Client: The target is the YCII-related domain-containing protein from Ophiocordyceps australis.

Target sequence: MASSIAKKYDFIVLVPDKPNAQAKRLQVRPLHMQKLTPKVESGTWKLGGAILNELPKDDNPNGFNFAGSALICVAENKDQVIQQLRDDVYATEGVWDVDNAQIYPFICATR

Starting nanobody, numbered sequentially: QVQLQESGGGLVQPGGSLRLSCAASGRTEGIESMSWFRQAPGKEREFVATALWPDGTTFYADSVQGRFTVSRDNAKNTVYLQMNSLKPEDTAVYYCAILLESPGGILRAYWGQGTQVTVSS

The two are predicted to dock like this:
Amino acid sequence: MASSIAKKYDFIVLVPDKPNAQAKRLQVRPLHMQKLTPKVESGTWKLGGAILNELPKDDNPNGFNFAGSALICVAENKDQVIQQLRDDVYATEGVWDVDNAQIYPFICATR
Amino acid sequence: QVQLQESGGGLVQPGGSLRLSCAASGRTEGIESMSWFRQAPGKEREFVATALWPDGTTFYADSVQGRFTVSRDNAKNTVYLQMNSLKPEDTAVYYCAILLESPGGILRAYWGQGTQVTVSS
Repeated sequence: MASSIAKKYDFIVLVPDKPNAQAKRLQVRPLHMQKLTPKVESGTWKLGGAILNELPKDDNPNGFNFAGSALICVAENKDQVIQQLRDDVYATEGVWDVDNAQIYPFICATR
Repeated sequence: QVQLQESGGGLVQPGGSLRLSCAASGRTEGIESMSWFRQAPGKEREFVATALWPDGTTFYADSVQGRFTVSRDNAKNTVYLQMNSLKPEDTAVYYCAILLESPGGILRAYWGQGTQVTVSS
């Protein structure tokens, strides 16, 4: 029986937030996290976090100066990574500037 | 794990009021926010209001601004949604969500089962 499973690769992703997206990001963050959990559990997203424009002033993450998100995404190709980003609530609600995402194949040396 | 218990839903006439409660129990260290979302039949779940930890900053959806008020009781890890001047378009299942940093620094969202709010004469 021939395998139908295509080879998948890791991609490192830096996706900037759109201008003035801070309030919307905070508002929809629980929905983003809801959809994130199954992606992490399945291994589709190996890493996820927020990028800041500057070092935080204190430990309160709700005061952070968010610049965007960083991810490690698993996909067959770059177009599938872009689609994963566009399907996220941060994209559909106008938080992520997906058109300016930086996406590169990635080989992890350490963890 | 954390458990969320919503209460306070029901049937109310237009112009009426309801107060929803969401209590978090279990492992609640590291709360970043507690939020309300709602979902009407055939629609996607949408943001209603949030309360942030530790500073108490609040955000509201435009559609509820001035009519709904979120407040917190930190001693009980409970958030309330006071819903005034209710309209038929407020009819939905209301869900509580908590953003919580788990041990190891991983942020997760936990969701309640929902409580029905129906606004009709």

All structures and shifts in binding here are computed rather than measured.

Is the E32F/A109F variant predicted to gain or lose affinity relative to the start, our first reference?

Consultant: It loses a great deal of predicted affinity. Binder E32 forms a salt bridge with target R29 and touches P61, while binder A109 rests against target P30 and M33. The variant cannot be placed reliably, so neither change can be singled out.

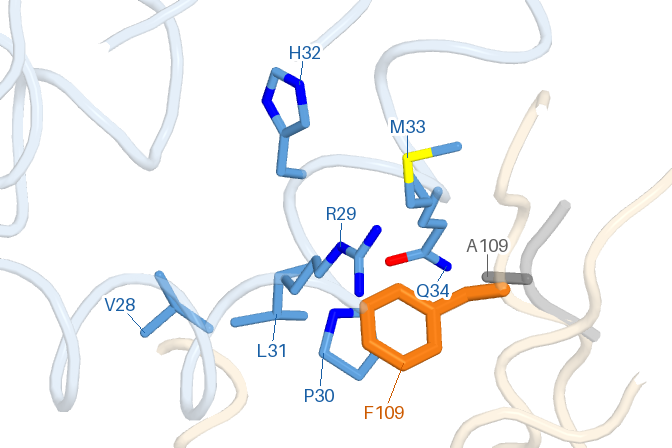
A109F overlaid on the earlier pose near target P30 and M33, with the old side chain gray, the new orange and target residues blue. Only one of the repeated predictions is pictured each time, with dashes for its possible hydrogen bonds; the description keeps to bonds found in a majority of the models.

Client: Does L99Y strengthen the predicted hold on the target?

Consultant: No, predicted binding gets much weaker. Binder L99, in CDR3, lies against R29, P30 and M33 on a target helix. Tyrosine yields no dependable pose, perhaps because its ring is too large there.

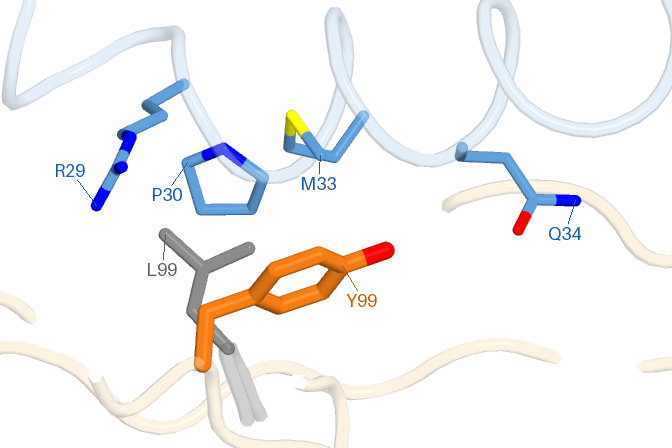
L99Y beside target R29, P30, M33 and Q34.

Client: Is the interaction likely to be reinforced by L99G?

Consultant: No, it is predicted to be undermined. The pose is again uncertain, but glycine has no side chain to replace leucine's packing against the helix.

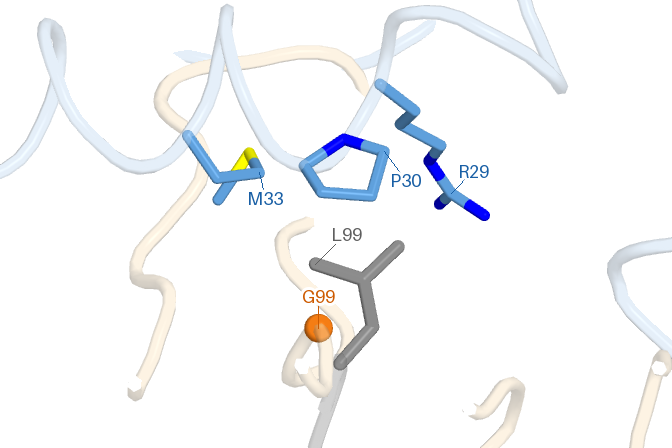
L99G overlaid on the earlier pose, with target R29, P30 and M33.

Client: What is the verdict on W53Y/L107W?

Consultant: Beneficial, as modelled, and it becomes the reference. In CDR2, Y53 keeps the backbone hydrogen bond to target N62 and adds one to N60. In CDR3, position 107 trades target M33 for P61 and F64, loop residues that plausibly suit a broad aromatic ring.

Elsewhere, binder E44 gains a salt bridge with target K35, binder F59 reaches target A23, and binder L99 loses target M33. This step cannot divide the credit between its changes.

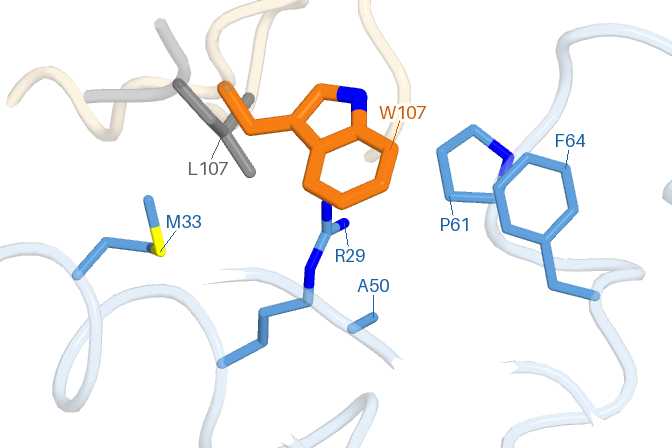
L107W among target M33, P61 and F64.

Client: Does E32I raise or lower computed affinity?

Consultant: It lowers it sharply. Binder E32, in CDR1, pairs with target R29, touches P61 and has a backbone hydrogen bond to N62. Losing the charge might matter, but without a trustworthy pose that remains a guess.

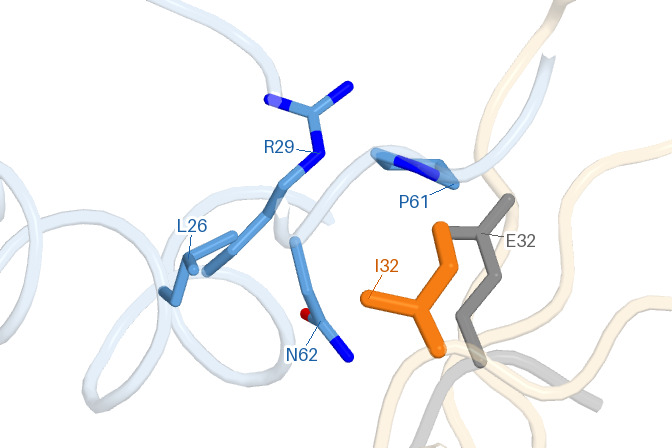
E32I near target R29, P61 and N62.

Client: Does A109P tighten binding?

Consultant: No, modelled binding weakens. Binder A109 contacts only target P30 in this reference, whereas proline also reaches M33 and Q34. Added contacts don't explain a loss, though proline may strain the CDR3 backbone.

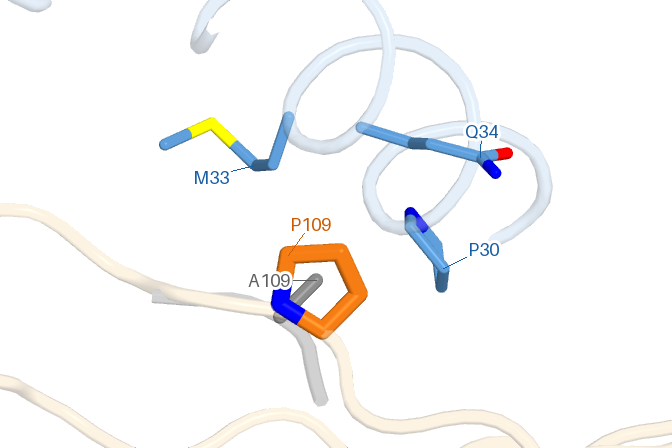
A109P beside target P30, M33 and Q34.

Client: Is A97F expected to reinforce the interaction?

Consultant: No, it is expected to undermine it badly. Binder A97, at the base of CDR3, only grazes target P30. Phenylalanine gives no reliable placement, possibly because there is no room for a ring.

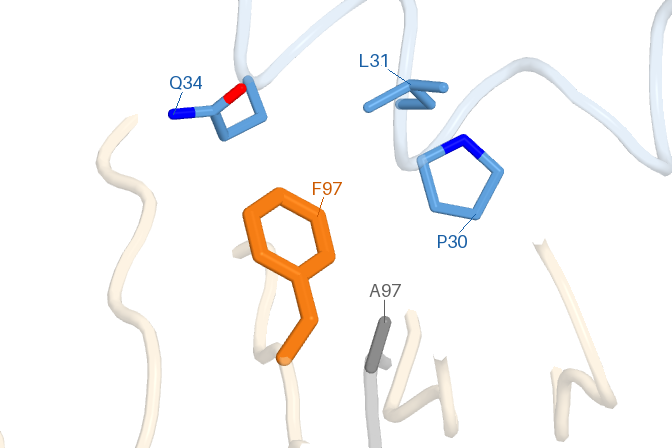
A97F near target P30, L31 and Q34.

Client: Your verdict on G105P?

Consultant: Beneficial in the prediction, so it joins the reference. Neither residue at this CDR3 position keeps contact with the target. Proline may stiffen the loop in a useful shape, but the contacts offer no explanation.

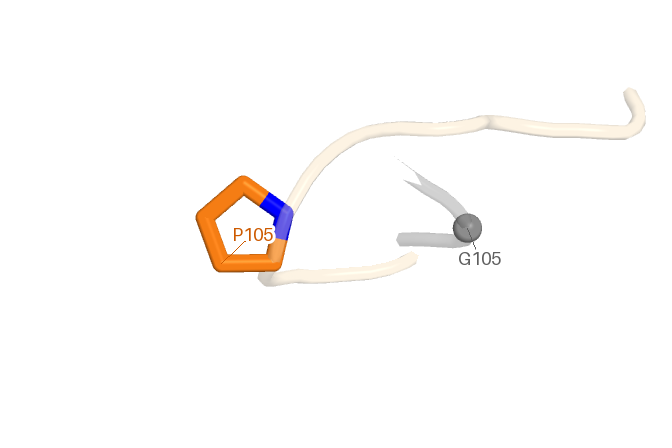
G105P, with the old binder overlaid on the new pose and no target residue close enough to draw.

Client: On this reference, does E32I gain or lose affinity?

Consultant: Neither, by prediction, so it is not kept. Binder I32 gives up the salt bridge to target R29 but retains P61 and the backbone bond to N62, while binder L99 loses target P30. With P105 present, the salt bridge appears dispensable: the same change can fare differently in another background.

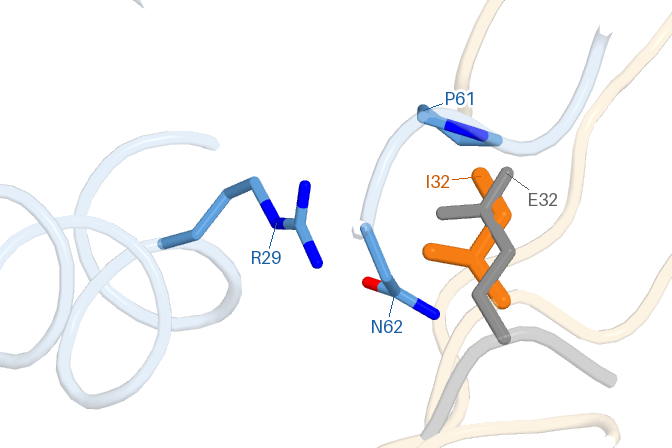
E32I with target R29, P61 and N62.

Client: Does E32I/F59L strengthen the hold?

Consultant: Yes, predicted binding strengthens, and both changes enter the reference. Binder I32 behaves as in the previous step. In CDR2, L59 keeps phenylalanine's contacts with target L26 and Q27 but drops A23, while binder L99 shifts from target P30 to M33. Since E32I alone is neutral, F59L seems responsible, at least alongside I32. Perhaps the smaller side chain lets the binder settle better against the helix.

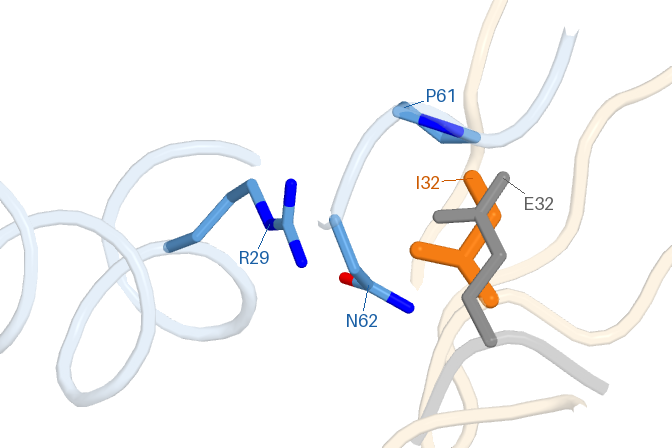
E32I, from the paired change, beside target R29, P61 and N62.

Client: Is L52P likely to reinforce the interaction?

Consultant: No, the computed interaction is severely undermined. Both residues contact target N62, so the cause is unclear. Proline might distort CDR2 just beside binder Y53 and its backbone bonds.

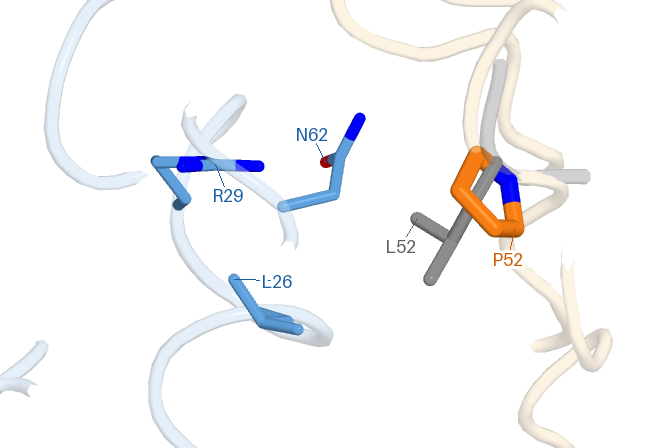
L52P near target L26, R29 and N62.

Client: And the verdict on P54L?

Consultant: Strongly detrimental, as predicted. Binder P54 only brushes target N60, yet leucine leaves no convincing pose. This proline may matter mainly for the shape of CDR2.

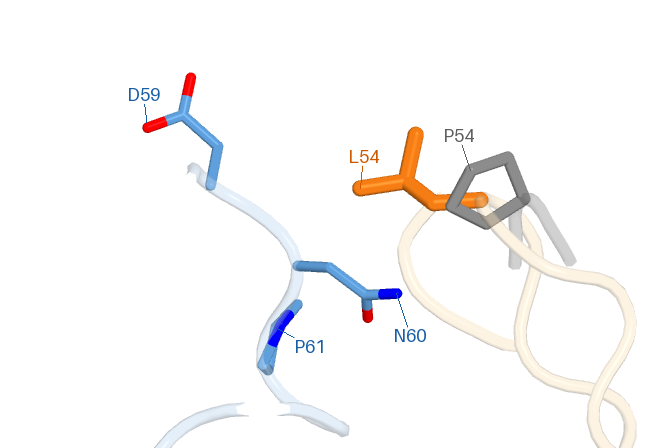
P54L beside target D59, N60 and P61.

Client: Does affinity rise or fall with S35G?

Consultant: Predicted affinity stays about level, and the reference stands. Binder S35, in CDR1, skims target P30, and glycine loses that marginal contact, which apparently contributes little.

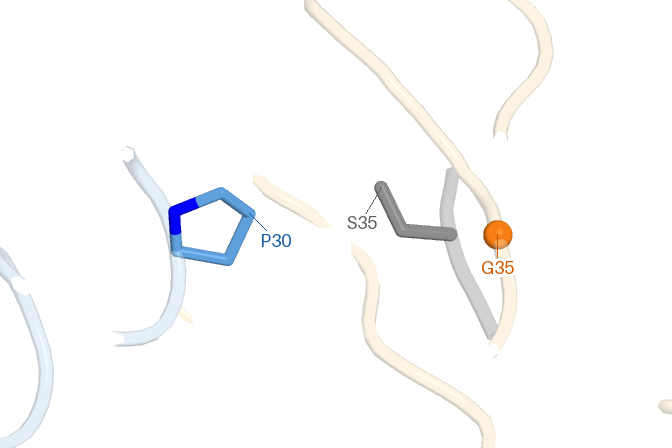
S35G near target P30.

Client: Does L52F give a firmer hold?

Consultant: No, modelled binding is far weaker. Binder F52 keeps target N62 and reaches L26, while binder L59 loses its own contact with that leucine. The larger ring may be crowding a neighbour aside.

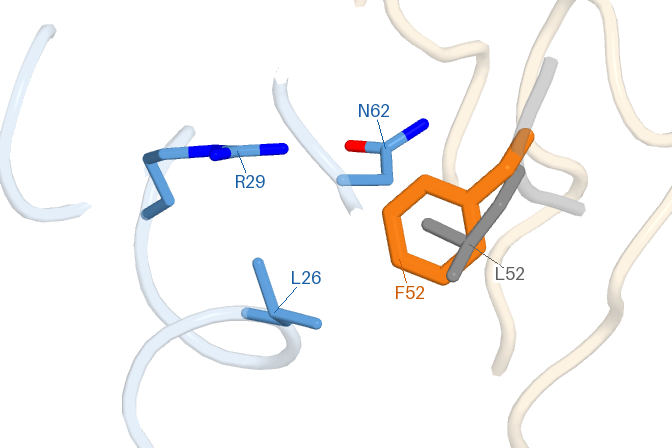
L52F among target L26, R29 and N62.

Client: Should we expect G104F to reinforce the interaction?

Consultant: Yes, reinforcement is predicted, and this becomes the reference. Neither glycine nor phenylalanine here engages the target consistently. Binder W107 regains target F64, a contact that has lapsed along the way, and binder L59 loses target L26. The benefit may be indirect, through the conformation of CDR3.

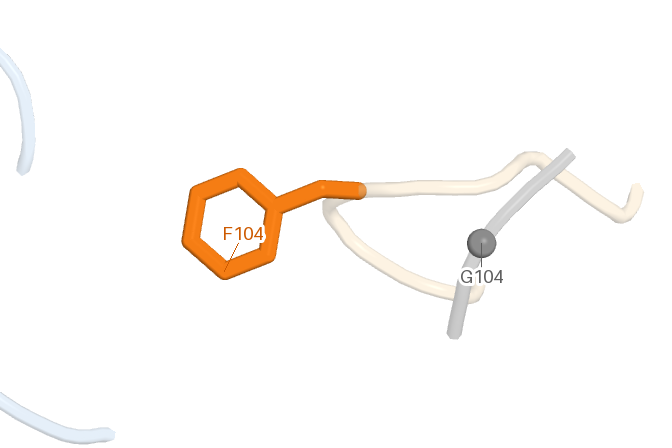
G104F, with the old binder overlaid on the new pose and no target residue within drawing range.

Client: What is the verdict on S33T/Y53M?

Consultant: Detrimental, as computed. Binder S33 grazes target P30, and threonine adds only faint contacts with R29 and N62. Binder M53 keeps the backbone bond to target N62 but loses the one to N60. Binder L59 recovers target L26, while binder W107 loses target F64. A looser grip on the target loop could explain it, though neither change is isolated.

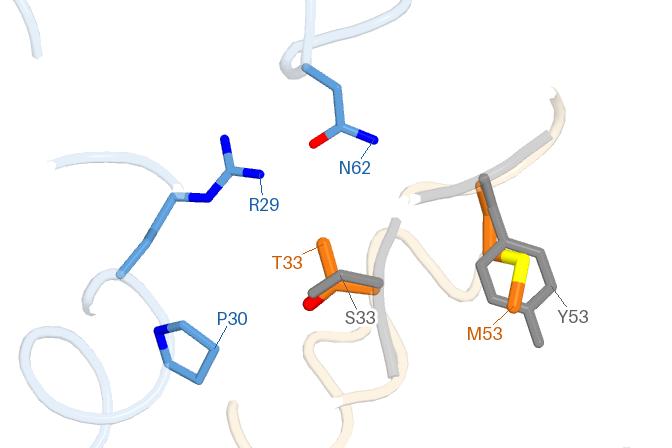
S33T/Y53M near target R29, P30 and N62.

Client: Does P54H/L99F gain or lose affinity?

Consultant: It loses heavily in the prediction. Binder position 54 still brushes target N60, and position 99 still meets target R29 and M33, but binder Y53 loses its backbone bond to N60. A disturbed CDR2, excess bulk at 99, or both could be responsible.

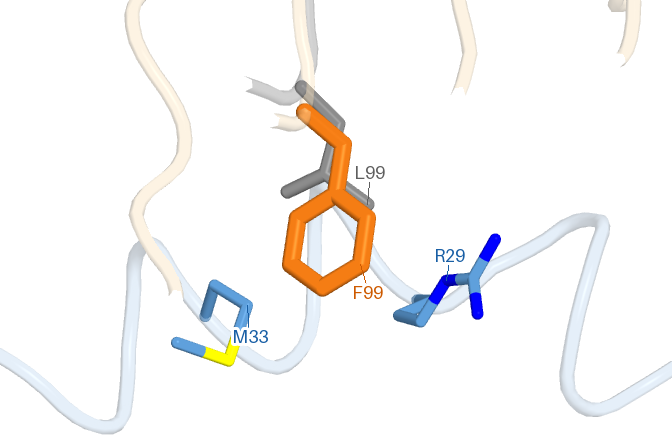
L99F beside target R29 and M33.

Client: Does I32K/L99P strengthen binding?

Consultant: No, expected binding is much weaker. In the reference, binder I32 meets target P61 and N62, and binder L99 meets target R29 and M33. The variant has no dependable pose. Lysine could repel R29 and proline could bend CDR3, but their effects cannot be separated.

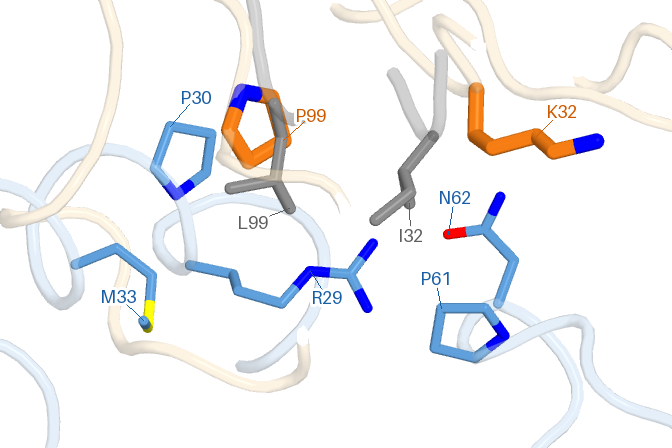
I32K/L99P overlaid on the earlier pose, with target R29, M33, P61 and N62.

Client: Is L52I likely to reinforce the interaction?

Consultant: No, it is predicted to undermine it. Isoleucine touches target N62 as leucine does, so the contacts don't account for the loss. Together with proline and phenylalanine, it suggests that binder position 52 is sensitive to exact shape.

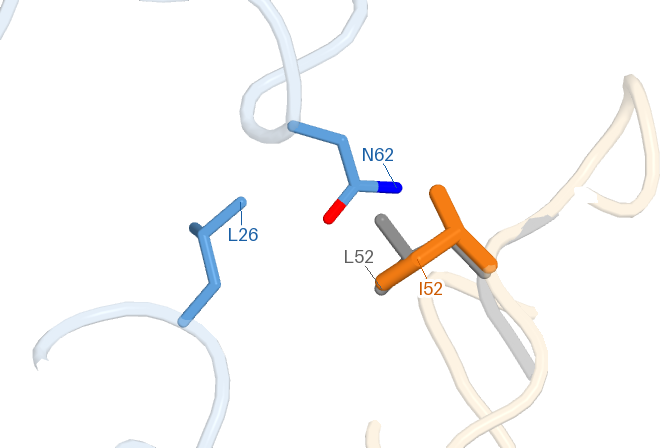
L52I near target L26 and N62.

Client: Which design comes out best overall?

Consultant: The one carrying E32I/W53Y/F59L/G104F/G105P/L107W. It is predicted to bind far better than the start, with a confidently modelled interface.

Final sequence: QVQLQESGGGLVQPGGSLRLSCAASGRTEGIISMSWFRQAPGKEREFVATALYPDGTTLYADSVQGRFTVSRDNAKNTVYLQMNSLKPEDTAVYYCAILLESPFPIWRAYWGQGTQVTVSS

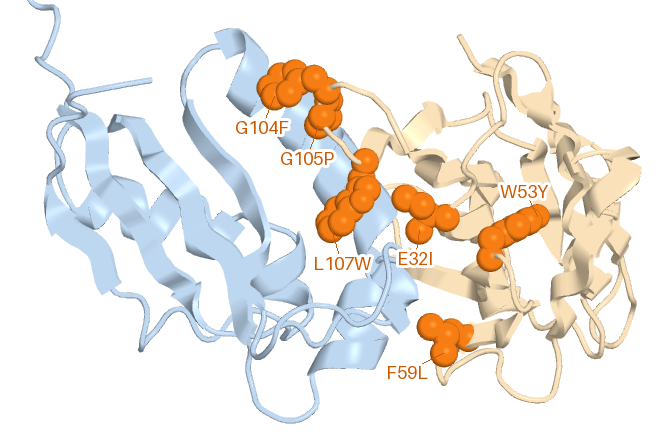
The final complex, with the target pale blue, the binder pale orange and side chains that differ from the start as orange spheres.

Client: What does this target want from a binder?

Consultant: The predictions favor mostly nonpolar packing along the target's helical stretch from Q27 to Q34. Binder framework residues F37, R45, F47 and W111 cover much of it, though no step tests them. Beside them, modest side chains do best: leucine at 59 and 99, and alanine at 97 and 109.

Against target N60 to F66, they favor binder L52 for its fit, Y53 with its backbone hydrogen bonds, and a large aromatic, W107, against target P61, F64 and F66. The gain from Y53 and W107 is seen only as a pair. Binder position 32 accepts glutamate or, once P105 is present, isoleucine. F104 and P105 appear to help without steady target contact.

The predictions argue against aromatic bulk at binder 52, 97 and 99, glycine at 99, proline at 52 or 109, and replacing P54. Even isoleucine at 52 is disfavored, and extra contacts alone do not ensure better predicted binding.